The target was a histidine phosphatase family protein from a Betaproteobacteria bacterium.

Target sequence: MKVLSLLRHATALKDPRFKDFDRPLEPSGERDALRLGMLLRDAQTGFDRILCSPAVRTARTANLLLQSMGLPQVTIEFEKALYASSVDRLLRIIAKADDSVDRLLIVGHNPELSELAILLSPAADELSPCTLVNLCWQSTGWLGLELTPPTEFSALQPPY

Starting nanobody (the binder), numbered sequentially: QVKLEESGGGSVQTGGSLRLTCAASGRTFSIFATGWFRQAPGKEREFVSGIYRNGEIIGYADSVKGRFTISRDNAKNTVDLQMNSLKPEDTAIYYCAARTHYIDGGVVVQEGYWGQGTQVTVSS

This is the structural model for those sequences.
Amino acid sequence: MKVLSLLRHATALKDPRFKDFDRPLEPSGERDALRLGMLLRDAQTGFDRILCSPAVRTARTANLLLQSMGLPQVTIEFEKALYASSVDRLLRIIAKADDSVDRLLIVGHNPELSELAILLSPAADELSPCTLVNLCWQSTGWLGLELTPPTEFSALQPPY
Amino acid sequence: QVKLEESGGGSVQTGGSLRLTCAASGRTFSIFATGWFRQAPGKEREFVSGIYRNGEIIGYADSVKGRFTISRDNAKNTVDLQMNSLKPEDTAIYYCAARTHYIDGGVVVQEGYWGQGTQVTVSS
């Protein structure tokens, strides 16, 4: 079974003094990332591999998530192709995951994360900030997942 | 409406070859990612090979690497699977699948299609 998890970064500051790449999270976004991580901790959720856009807001979201999950030493792999990406680029990144990886997390941006989720599952909708979607396939590998619908879909949002 | 039709299945001996063809009607394959899947008796459907919309190969399942080759012919609107050095464990129903997405009026639209399947039987 393969589980693809897509996380849109939490709410970031809209301050023109920051370059887009450098925009930090809002305080509410930091709280949301921590709250989502606590939800995942309570569910005993884990990841075998974490790919993250190197933008400040995505990196911070992933770090806070792992901190509150109680997994602060899990390695986050930063992938430049996840910043200003596309559905096609995301699909190629997913296809390259090793078959020994069962649970893959991608931390990235809209519109491409929402477009990918909707492509892969008719149950998906646009991702709000700090939304985690999970897509499950009865598969032994990551090749060609876009060719068949997932067997399970869920979306998680931070609790209050 | 798109219809996918598989052909080229049949029975062969171990070590034999078959060529499967998936033909599309209604729309051109060049707008789809396309692939072959197979389902053996009592097993789940598994990925065999696929090709991206741009013609780049997605890959091959480990069990078929080096024996199977996927190709697409845009002029004929077909996707073929050349299967060489066939083994009894390749016995299955083989299905063609195609999926695409595009934006229409600001909304992401997805389309997905399966063929009805073609039987491949490899005897020892």

All structures and effects described here were predicted by a model, and none was measured.

The first candidate combined R99Y and Q110W in the binder's CDR3. R99 had hydrogen-bonded to the target backbone at L119 and E146 and rested on L147, while Q110 had bonded to the I118 backbone and touched L119. The pair was predicted to weaken binding greatly. No reliable pose emerged, perhaps because rigid rings could not reproduce those bonds.

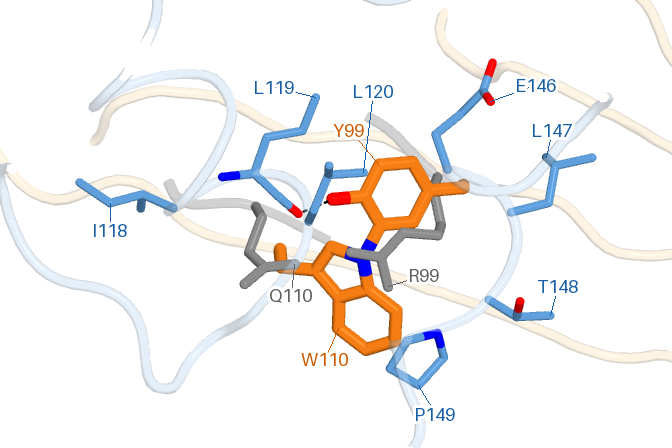
R99Y and Q110W near target I118, L119, E146 and L147, with old side chains gray, new ones orange and target residues blue. Here and below, any dashes link polar atoms that lie close in one sampled model; the text follows the consensus of the predictions, so the two can differ.

The next candidate paired I58V in CDR2 with H101I in CDR3. I58 had grazed target L143, G144, E146 and L147, and H101 had lain against V87 and L119. Predicted binding weakened sharply. The model could not place the binder with confidence, leaving the cause unclear.

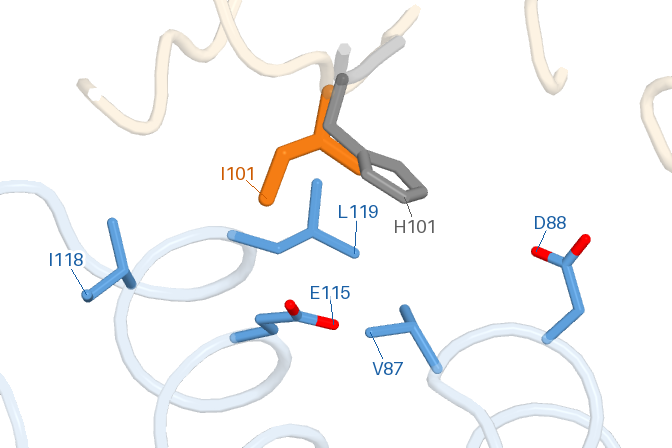
H101I, overlaid on the earlier pose, near target V87 and L119.

G35S in CDR1 came with Y52F in CDR2. G35 had only brushed target L147, and Y52 had leaned on R92. This was predicted to destabilize the complex severely. No dependable pose formed; crowding at 35 or loss of the tyrosine hydroxyl could have contributed.

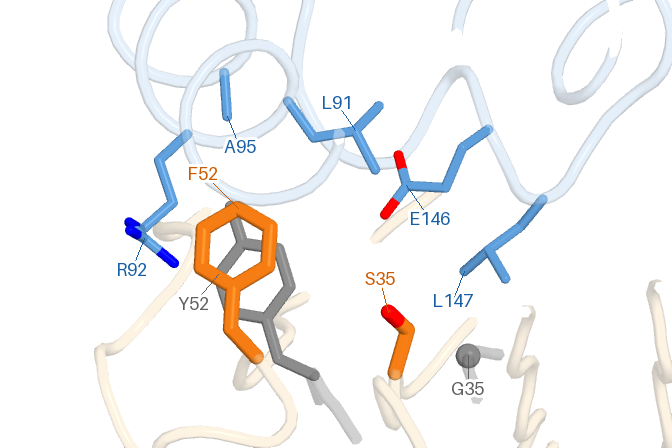
Y52F and G35S near target R92 and L147.

H101M and Q110N altered the CDR3 residues that had met target V87 and L119, and I118 and L119, respectively. Together they were predicted to strengthen binding, and this candidate became the current lead. M101 nestled against L119, L120 and E146, and N110 hydrogen-bonded to the L119 backbone. Binder R99 lost its own bond there but gained contact with target P149. Flexible methionine may have suited the leucine patch, though neither substitution was tested alone.

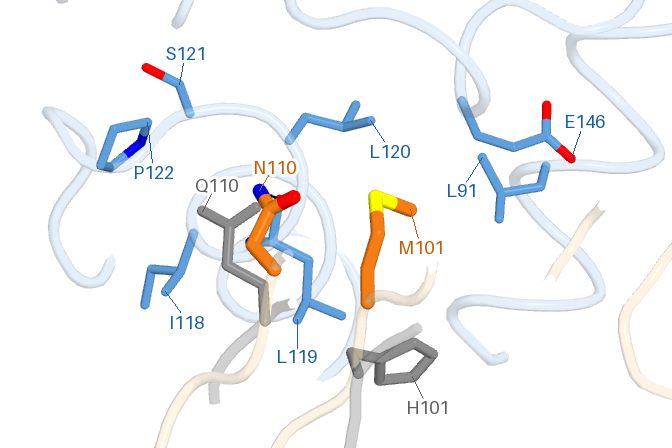
H101M and Q110N near target I118, L119, L120 and E146.

R99Q and Y102F were then made in CDR3. R99 had rested on target L147 and P149 and bonded to the T148 backbone, whereas Y102 had skimmed L119. The model predicted much weaker binding. Q99 made only glancing contacts and F102 no lasting ones, suggesting that glutamine lacked arginine's reach.

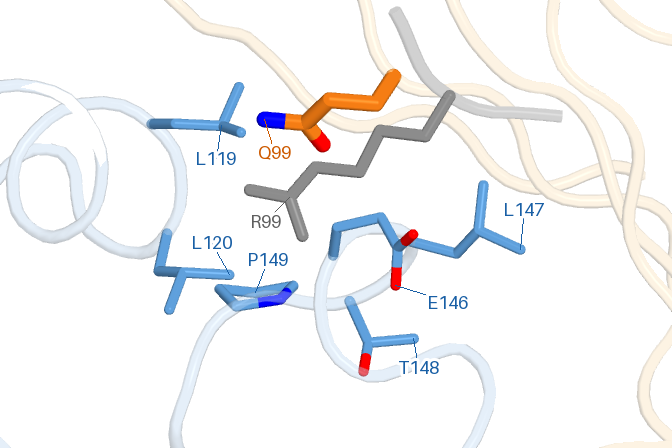
R99Q near target L147, T148 and P149.

Another candidate combined R99Y with M101Y, replacing the arginine beside target L147, T148 and P149 and the methionine on L119, L120 and E146. It was predicted to destabilize the complex. Y99 bonded to the L119 backbone and touched L119 and E146, while Y101 met V87 and L119 and bonded to D88. These gains apparently did not offset the contacts given up at L147 through P149.

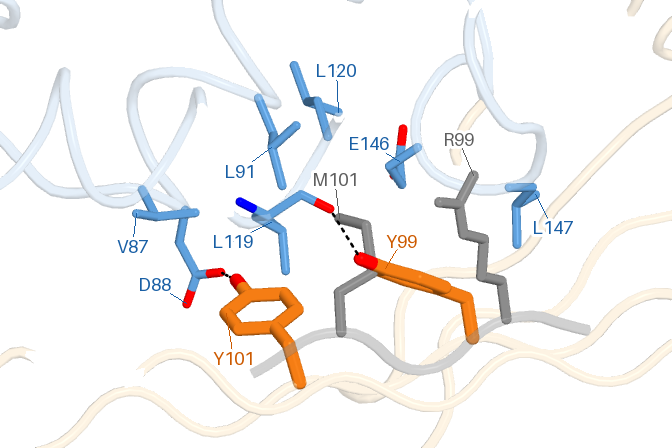
R99Y and M101Y near target V87, D88, L119 and E146.

R99Y was also paired with A97I in CDR3. A97 had lightly touched target L147, against which R99 lay. A large weakening of binding was predicted. No credible pose remained, possibly because isoleucine crowded L147 just as arginine's contacts were removed.

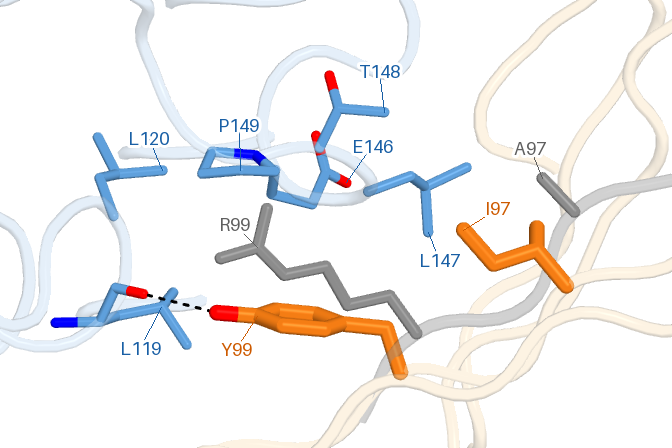
R99Y and A97I near target L147, T148 and P149.

F32W in CDR1 and G112A in CDR3 enlarged two residues that had made no consistent target contact. The pair was predicted to stabilize the complex, and both substitutions joined H101M and Q110N in the current lead. W32 lay against target L119 and E146, and A112 against P149. Binder Y52 left R92 to hydrogen-bond with E146, which binder I58 now pressed against too. The larger ring and added methyl probably filled gaps, though their shares could not be separated.

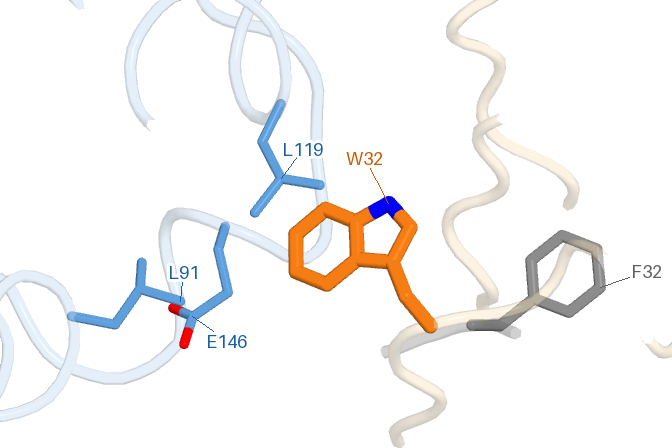
F32W near target L91, L119 and E146, with the old binder overlaid on the new pose.

T34S and G35Y changed neighboring CDR1 residues that had both just brushed target L147. The complex was predicted to be far less stable. The binder found no convincing pose, plausibly because there was no room for tyrosine at 35.

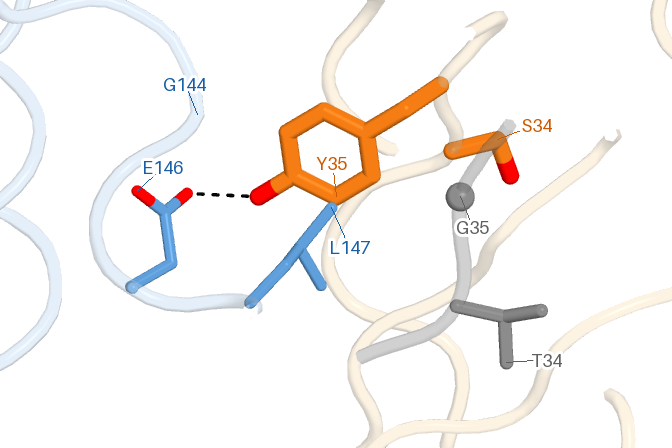
G35Y and T34S near target E146 and L147.

W32F and A112L replaced the tryptophan on target L119 and E146 and the alanine on P149. The prediction was weaker binding. F32 touched L91 and L119, and L112 reached L147 and P149, but binder F47 and I58 lost their hold on L147. The bulkier leucine or smaller ring may have shifted the binder.

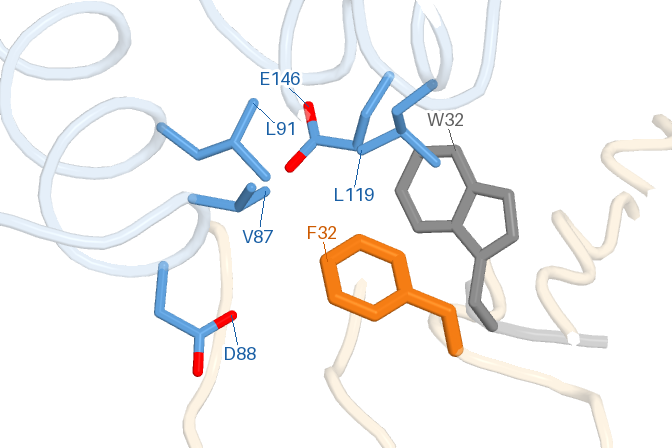
W32F near target L91, L119 and E146.

G35S returned alongside I58T. G35 had been at the edge of target L147, and I58 had rested on E146 and L147. These substitutions were predicted to weaken binding substantially. The pose was unresolved; polar threonine may have covered L147 poorly, although G35S had already accompanied one such result.

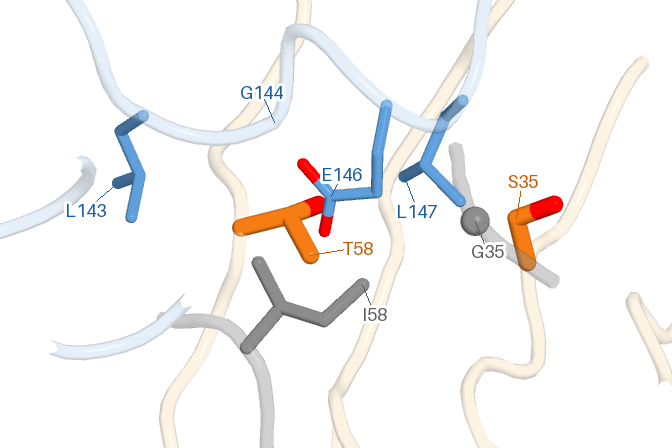
I58T and G35S near target E146 and L147.

In CDR2, G50N was combined with Y52D. G50 had grazed target L147, while Y52 had touched L91 and E146 and hydrogen-bonded to the latter. Strong destabilization of the complex was predicted. N50 bonded to E146, but D52 made no lasting contact, and binder I58 left E146 and L147. Aspartate probably could not replace the ring's packing and may have been repelled by the glutamate.

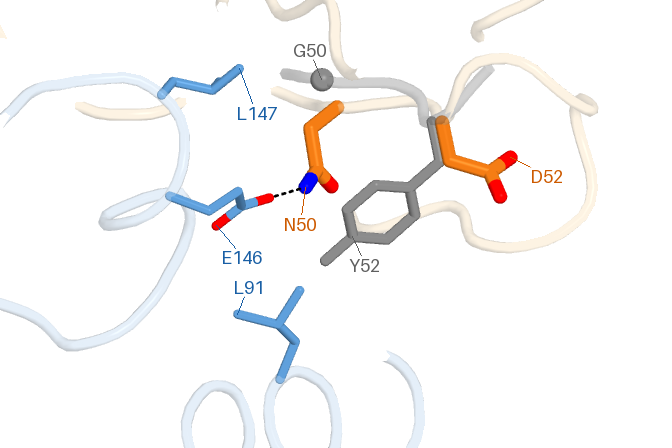
G50N and Y52D near target L91, E146 and L147.

G35N and G59Y added side chains to CDR1 and CDR2 glycines that had skimmed target L147 and L143, respectively. Binding was predicted to become much weaker. No trustworthy pose was found, consistent with tight space at either position.

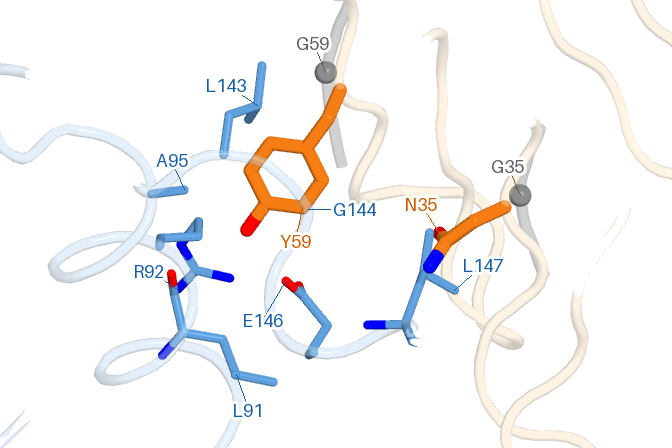
G59Y and G35N, overlaid on the earlier pose, near target L143 and L147.

Y52H was tried with R99K. Y52 had engaged target L91 and E146. In the current lead, R99 bonded to the backbone of L119, L120, E146 and T148 and lay along L147 through P149. The candidate was predicted to weaken binding. H52 kept the E146 bond without the packing, and K99 kept only the L119 and E146 bonds and the L147 contact. Positive charge alone seemed insufficient, since lysine cannot spread hydrogen bonds as widely as arginine.

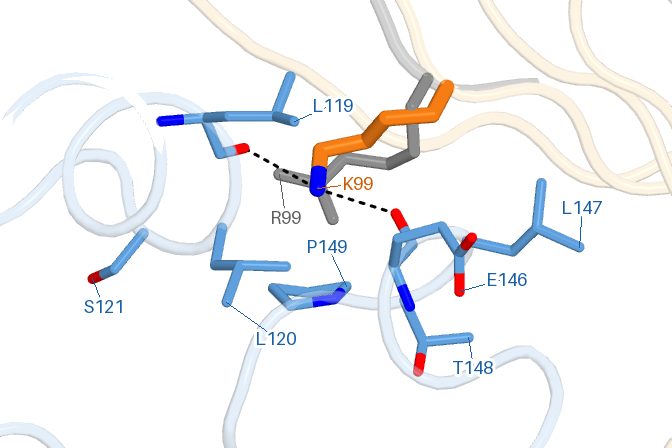
R99K near target L119, L120, E146 and T148.

I58Y and A97W put aromatic rings where I58 had rested on target E146 and L147 and A97 had brushed L147. The model predicted a far less stable complex. It offered no reliable pose, and overcrowding around L147 was a plausible cause.

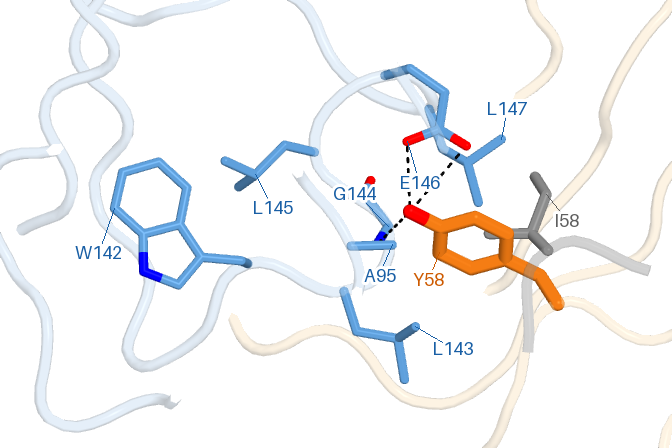
I58Y near target G144, E146 and L147.

W32F was next paired with N110T. W32 had covered target L119 and E146, while N110 bonded to the I118 and L119 backbone and touched P122. This was predicted to weaken binding considerably. F32 had no persistent contact, T110 merely rested on L119, and binder Y52 moved from E146 back to R92. Losing both the large ring and the backbone bonds likely loosened the fit.

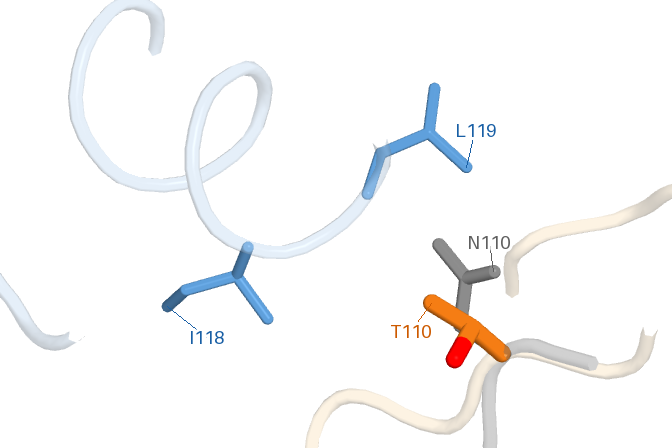
N110T near target I118 and L119, with the old binder overlaid on the new pose.

W32F with N110Q restored the starting residues at those two sites, which had contacted target L119 and E146, and I118, L119 and P122. Marked destabilization was predicted. F32 again lacked a stable contact, and Q110 kept the I118 bond and P122 contact but missed L119. Binder Y52 also lost its E146 bond. Asparagine's shorter amide may have fitted better, though W32F confounded the comparison.

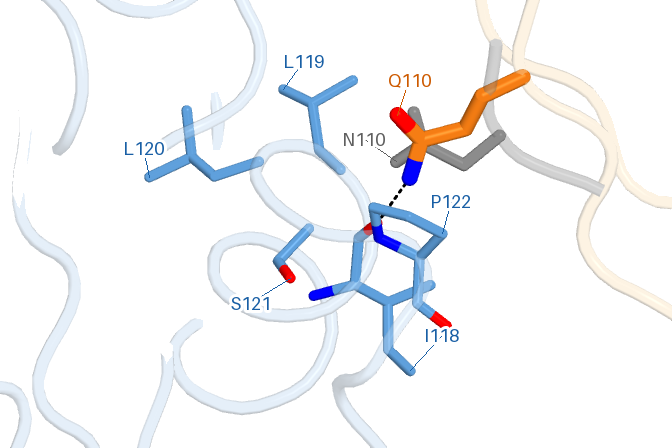
N110Q near target I118, L119 and P122.

The best design overall carried F32W, H101M, Q110N and G112A. It had a confidently modelled interface and was predicted to bind far more strongly than the starting nanobody.

Final sequence: QVKLEESGGGSVQTGGSLRLTCAASGRTFSIWATGWFRQAPGKEREFVSGIYRNGEIIGYADSVKGRFTISRDNAKNTVDLQMNSLKPEDTAIYYCAARTMYIDGGVVVNEAYWGQGTQVTVSS

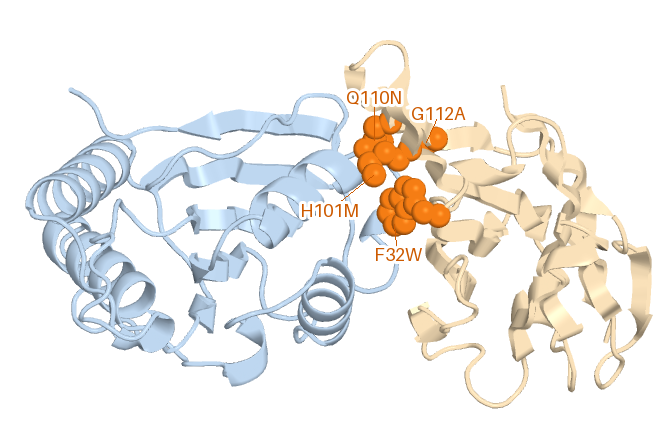
The final complex, with the target pale blue, the binder pale orange and side chains that differ from the start as orange spheres.

The predictions favored a binder that covers two target stretches, I118 to P122 and L143 to P149, pairing hydrophobic packing with hydrogen bonds to exposed backbone. On the binder, that meant arginine at 99 to bridge both stretches and a short amide at 110 for the I118 and L119 backbone. Tryptophan at 32 and methionine at 101 covered target L119, tyrosine at 52 engaged L91 and E146, and a small alanine at 112 met P149. Binder F37, F47 and I58 surrounded target L147, while W114 rested on T148 and E56 formed a salt bridge with R92.

The predictions disfavored replacing binder R99, shrinking W32, putting acid at 52, or adding bulk near target L147 at binder positions 35, 50, 58 and 97. Every substitution was made as part of a pair, so these preferences for individual positions remain inferences.